# Fitting a minibinder to the helices of an abortive infection protein

How does a small protein grip a surface where greasy side chains lie among polar and charged ones? Covering hydrocarbon releases water, but covering a polar group can strip it of its hydrogen bonds. A helical site on an abortive infection family protein from *Clostridium estertheticum* poses this problem to an 89-residue minibinder.

Target sequence: MGQGYVTEEWNKSLLRRGTDPKGAIKMSRTLLETTCKYILDKLQVKYKDDEDLPALYNITSKQLNLSPSQEEIIKQILGGCFSIVQGIGSLRNRISDAHGQGIDKTNPYERHAMLTVNAAGTLATFLLQTFEESKI

Starting binder: MEEEIFEKLNELFDKLMATGGNSEERKKIIGENFEELADKIEEYAKEDKELAMMFISVLLLYILAAAPSPETKKYVEELAKLYLKVKAQ

This is the structural model for those sequences.
Amino acid sequence: MGQGYVTEEWNKSLLRRGTDPKGAIKMSRTLLETTCKYILDKLQVKYKDDEDLPALYNITSKQLNLSPSQEEIIKQILGGCFSIVQGIGSLRNRISDAHGQGIDKTNPYERHAMLTVNAAGTLATFLLQTFEESKI
Amino acid sequence: MEEEIFEKLNELFDKLMATGGNSEERKKIIGENFEELADKIEEYAKEDKELAMMFISVLLLYILAAAPSPETKKYVEELAKLYLKVKAQ
């Protein structure tokens, strides 16, 4: 698996984010999961067959601990991106419950879905780039 | 205010993807958009700290994944400082 594969699969989800945002989100989460599994397999790090995405990401991000000076703050910042992908935290709370009023055709859900797809694919790309730069 | 930042981040992403991977174009696009975005996010952080930190994370991620270079490293460092500043408030 190289960056070309990630780009091609990510492009499929990008093409769908406008017409099928929920499907595109699912595709992008699967891409991120596949990317994590690929990296862990190459590093010969074991994970459970049924590990969920949060666990896979946590294990993967720990393995890619390569830059000591600013690595922890960058990992904290990237954790924010992952929270967006999972739909956890402030972003989800601001859209789903407090504003479940009669839905306009172009509601906030779609722009948040677009951000989620964009972030998930970008994060998968970043993880793969980091792994490839760190090959031993 | 948050709506505008969402739109600008999505527009930035679209601009970066439209380059077809051209490194010089990506660096230019980052340079043209970074200051405005960073300033808007910093101002917004006074209203919603957590969402602002998430916006910083996305912008940082775009730069790291799409335009990693010595020229853009300064933007990564500025975002790391902004993130810590917002987190501490």

All structures and binding effects here are computed, and none has been tested by experiment. Each step makes one or more substitutions in the incumbent, the best design so far, and is judged against it.

## 1. L61F

Binder L61, in helix 3, packs against the target's C81, A119, T122, L123 and F126. Does phenylalanine send binding up, down or leave it flat?

Prediction: Sharply down. The model finds no reliable binding position. Leucine is closely surrounded, so a larger, rigid ring probably cannot fit.

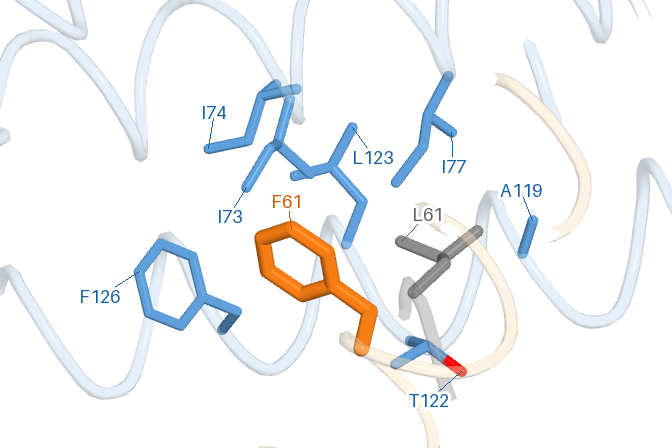
L61F near target I77, A119, T122, L123 and F126, with the old side chain gray, the new one orange and target residues blue. The close-ups each come from a single predicted structure, whose polar contacts are dashed; the text counts only contacts that most of the models share.

## 2. I56S

Binder I56, also in helix 3, makes no lasting target contact. Would swapping the incumbent for I56S improve our hit?

Prediction: No, it's a lateral change. Serine does not engage the target either. The binder shifts, with its L60 moving from target I77 to I73, but these rearrangements seem to balance out.

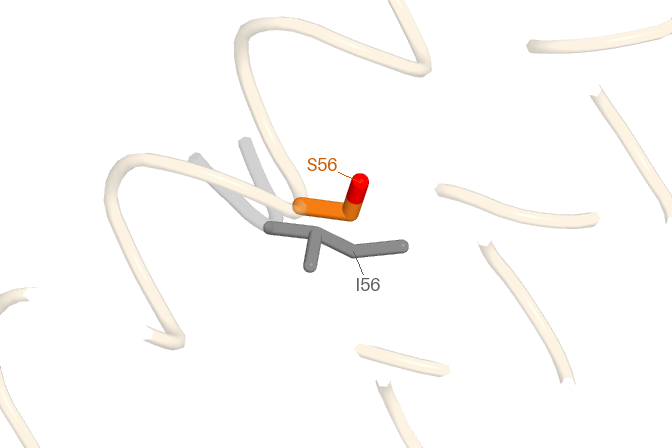
I56S, with no target residue close enough to draw.

## 3. S57F

Binder S57 lies against target I77 and G80 and hydrogen-bonds to the I77 backbone. What is the expected binding outcome of S57F?

Prediction: Probably diminished binding. No dependable arrangement emerges. Glycine has no side chain and lets helices approach closely, so a ring opposite G80 may wedge them apart.

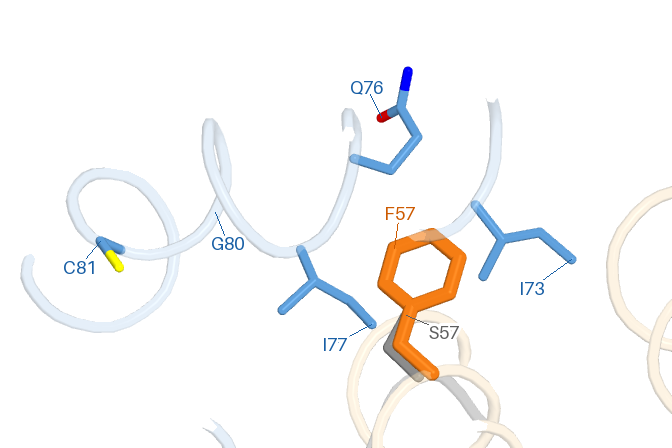
S57F beside target I73, Q76, I77, G80 and C81.

## 4. E2Q, D14N and L51V

Binder E2 in helix 1 and L51 in helix 3 graze target R94, while binder D14 forms a salt bridge with target R17. What happens to affinity when all three substitutions are introduced?

Prediction: Affinity holds steady. On the binder, Q2 brushes target R111, N14 only skims target R17, and V51 has no regular partner. The salt bridge appears dispensable, although the substitutions could offset one another.

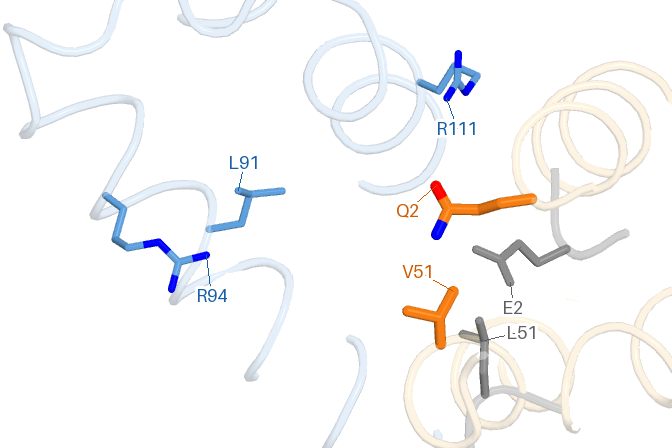
E2Q and L51V with target L91, R94 and R111.

## 5. V58W

Binder V58, in helix 3, lightly touches target C81, I84 and L115. With tryptophan, is binding up, down or flat?

Prediction: Far down. The complex cannot be modelled with confidence. Light contact need not mean spare room, and tryptophan likely overfills the gap.

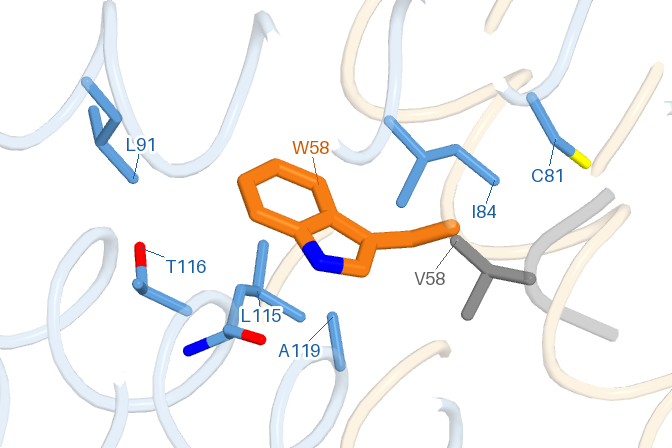
V58W among target C81, I84, L115 and A119.

## 6. S57L

Binder S57 still sits against target I77 and G80, bonded to the I77 backbone. Would S57L improve on the incumbent?

Prediction: No, a setback. Leucine touches the same target residues but cannot make the hydrogen bond. Either that loss or the extra bulk could be responsible.

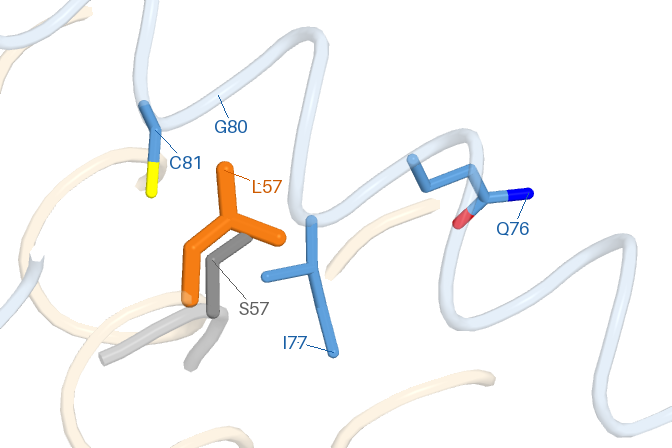
S57L beside target Q76, I77, G80 and C81.

## 7. E50Q, Y62S and Y83T

In binder helix 3, E50 hydrogen-bonds to target S90 and Y62 rests on target T122. Binder Y83, in helix 4, covers target I73, Q76 and I77. What binding outcome should we expect from these substitutions together?

Prediction: Probably much diminished binding. The binder has no convincing placement. Removing both aromatic rings plausibly costs too much packing, but no single substitution can be blamed.

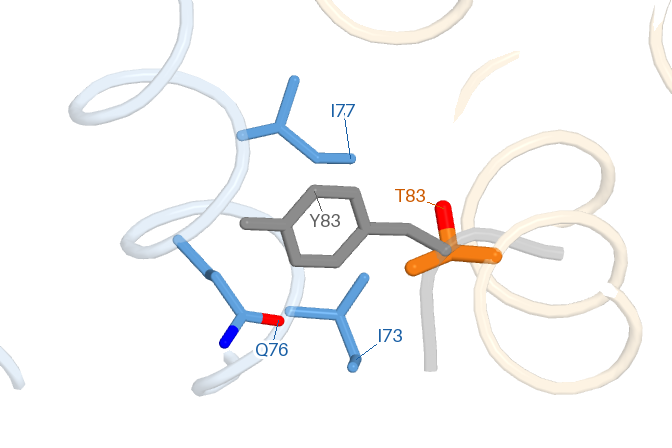
Y83T near target I73, Q76 and I77.

## 8. A66Y

Binder A66, in helix 3, has no consistent contact with the target. What happens to affinity with tyrosine here?

Prediction: Affinity rises. The tyrosine packs against target W10 and T122 and hydrogen-bonds to T122. Binder N10 also gains a bond to the target's L115 backbone. A ring with a polar tip seems to suit this mixed surface, which alanine is too short to reach. A66Y joins the incumbent.

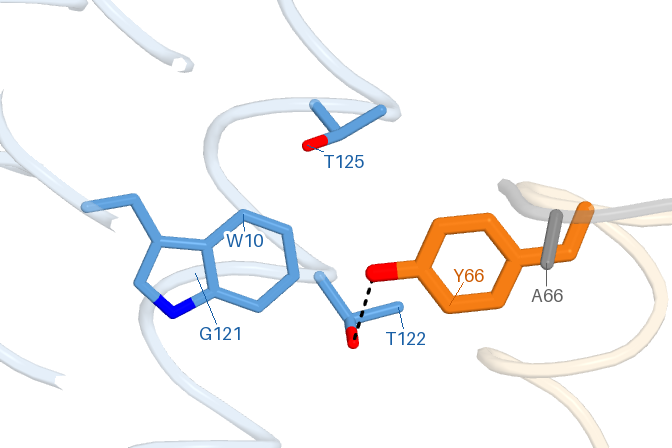
A66Y with target W10, G121, T122 and T125.

## 9. L64D

Binder L64, in helix 3, leans on target F126. Does aspartate move binding up, down or leave it flat?

Prediction: Up. Yet aspartate only grazes F126, and hydrogen bonds vanish between binder N10 and target N118 and between the binder's A65 backbone and target Q129. The contacts do not explain the gain. L64D is carried forward alongside A66Y.

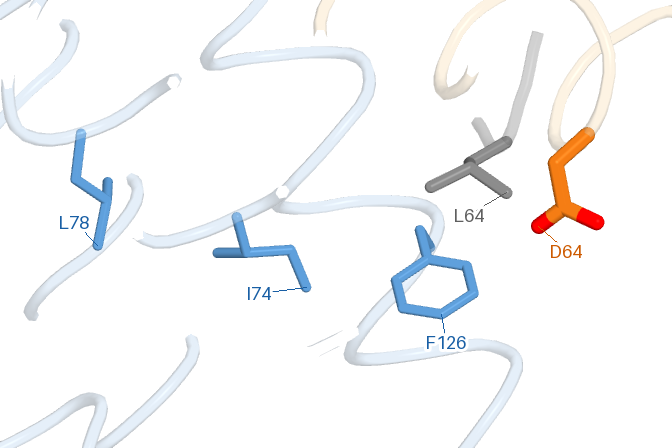
L64D near target I74, L78 and F126.

## 10. M53K

Binder M53, in helix 3, has no persistent target partner. Would M53K make a better hit than the incumbent?

Prediction: No, it's a sideways move. Lysine lies against target Q76, and binder M54 picks up target L115. The added contact may be too exposed to matter, and the incumbent stays.

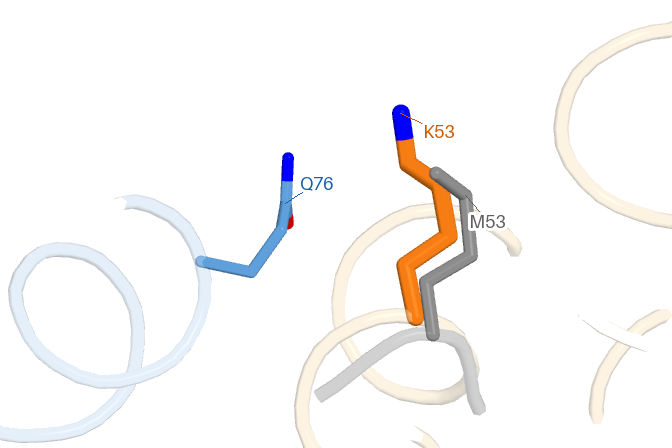
M53K beside target Q76.

## 11. E50A

In the incumbent, binder E50 no longer holds any steady target contact. What is the expected binding outcome of E50A?

Prediction: Probably diminished binding. Alanine makes no lasting contact either, so direct interactions offer no explanation. Glutamate might contribute through longer-range electrostatics.

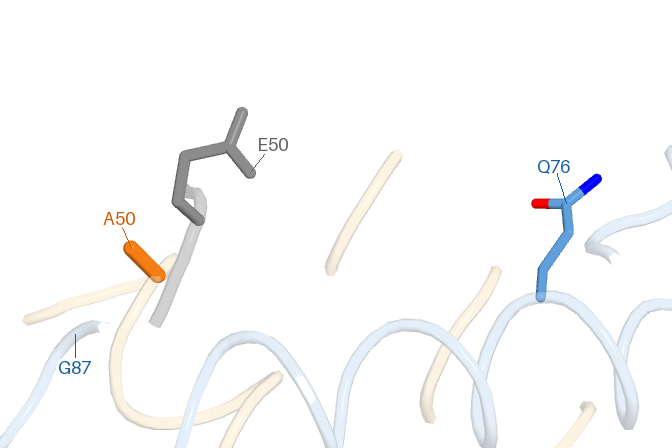
E50A near target Q76 and G87.

## 12. F34Y, M54L and D64L

Binder F34, in helix 2, does not engage the target. Binder M54 brushes target I88 and L115, and binder D64 grazes target F126. What happens to affinity with all three substitutions?

Prediction: Affinity rises. Binder L54 packs against target I77 and G80, the restored L64 settles on target F126, and Y34 remains unengaged. Hydrogen bonds form from binder N10 to target N118 and from the binder's E50 backbone to target Q76.

Closer packing along helix 3 is a plausible cause, but the credit belongs to the group, especially as removing L64 is favorable in step 9. The incumbent now carries F34Y, M54L and A66Y.

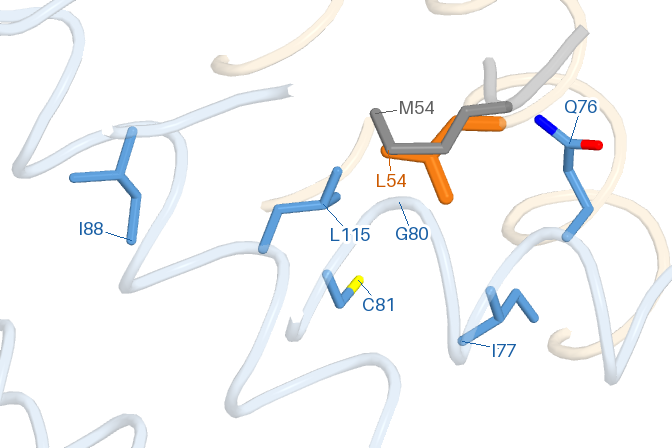
M54L with target Q76, I77, G80, I88 and L115.

## 13. S57F

In this incumbent, binder S57 packs against target I73, Q76 and I77, without its earlier hydrogen bond. With phenylalanine here, is binding up, down or flat?

Prediction: Down. The ring touches target Q76 and I77, but binder E50 and M53 lose their hold on Q76, and binder L54 loses I77. The bulk apparently pushes its neighbors off the target.

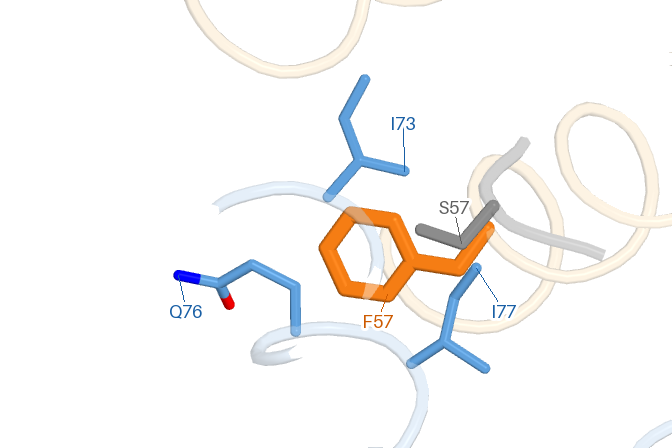
S57F against target I73, Q76 and I77.

## 14. V58S

Binder V58 now packs against target I77 and L115. Would swapping in V58S improve our hit?

Prediction: No, a major setback. Serine only skims target I84, L115 and A119. Binder Y66 loses its packing on target T125, and binder Y83 its hydrogen bond to target Q76. Together with step 5, this suggests a hydrophobic hollow that serine underfills and tryptophan overfills.

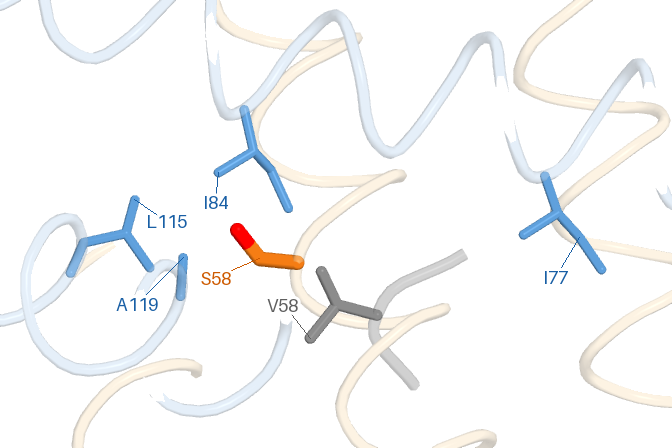
V58S among target I77, I84, L115 and A119.

## 15. E3K, E50L and Y62N

Binder E3, in helix 1, rests on target R111. The binder's E50 backbone bonds to target Q76, and its Y62 packs on target T122. What binding outcome should we expect from the combination?

Prediction: Probably much diminished binding. The binder docks differently, with K3 unengaged, L50 on target T125, F126 and Q129, and N62 hydrogen-bonded to target Q76. Repulsion from target R111, the lost ring and a new greasy patch could each contribute.

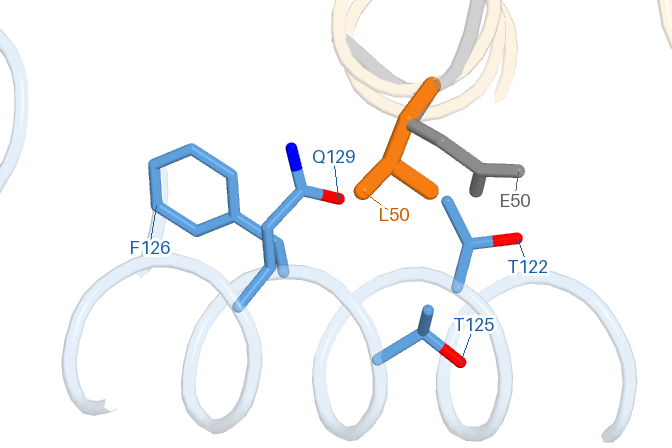
E50L near target T122, T125, F126 and Q129, with the old binder laid onto the new pose.

## 16. F13N

Binder F13, in helix 1, packs against target N118. What happens to affinity when asparagine replaces it?

Prediction: Affinity falls steeply. Asparagine still touches N118 and gains a hydrogen bond to target T122, while binder Y66 loses its own bond to T122 and its packing on target T125. A small amide seems a poor replacement for the ring's broad surface, even opposite a polar residue.

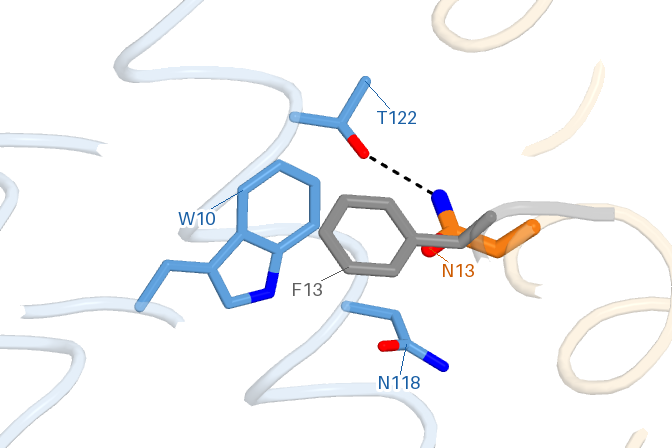
F13N with target W10, N118 and T122.

## 17. S57A

Binder S57 sits against target I73, Q76 and I77. Does alanine take binding up, down or leave it flat?

Prediction: Flat. Alanine keeps those contacts, though the bond from the binder's E50 backbone to target Q76 disappears. Since alanine is tolerated while leucine and phenylalanine are not, small size probably matters more than the hydroxyl. The incumbent keeps serine.

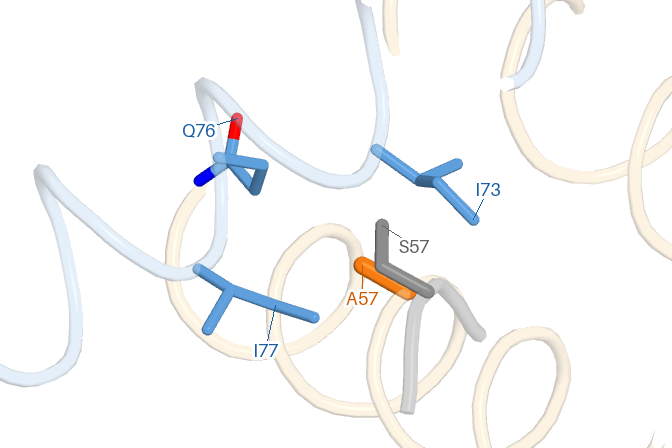
S57A against target I73, Q76 and I77.

## What this target wants from a binder

The best design is the incumbent from step 12, with F34Y, M54L and A66Y. Its interface is confidently modelled, and it is predicted to bind far better than the starting binder.

Final binder: MEEEIFEKLNELFDKLMATGGNSEERKKIIGENYEELADKIEEYAKEDKELAMLFISVLLLYILAYAPSPETKKYVEELAKLYLKVKAQ

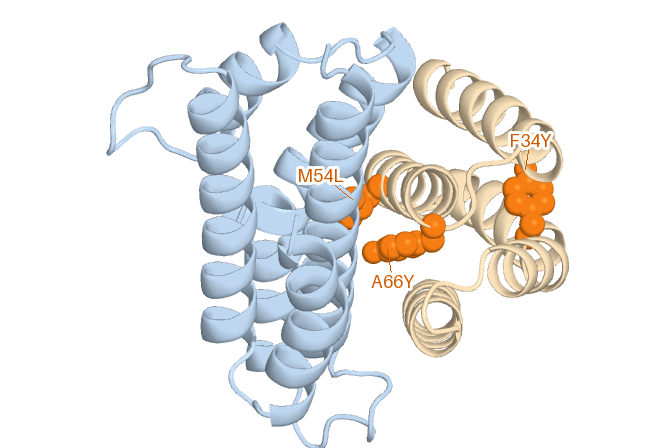
The whole final complex, with the target pale blue, the binder pale orange and side chains that differ from the start as orange spheres.

The predictions favor a closely fitted helix 3 running across the target's I73, I77, L115, T122 and F126. On the binder, they favor serine or alanine at 57, a compact hydrophobic valine at 58, and leucine over phenylalanine at 61. Leucine at 54 fits against target I77 and G80, though its benefit is not isolated.

Around this core, they favor aromatic rings at binder positions 13 and 66, with F13 on target N118 and Y66 packing on and bonding to target T122. Binder Y62 and Y83 also look worth keeping, on evidence from combined substitutions only. Glutamate is preferred to alanine at binder position 50 for unclear reasons, and position 64 has no settled preference.

The models argue against added bulk at binder positions 57, 58 and 61, and against small polar replacements for V58 or F13. On this target, a good fit appears to count for more than an extra contact or hydrogen bond.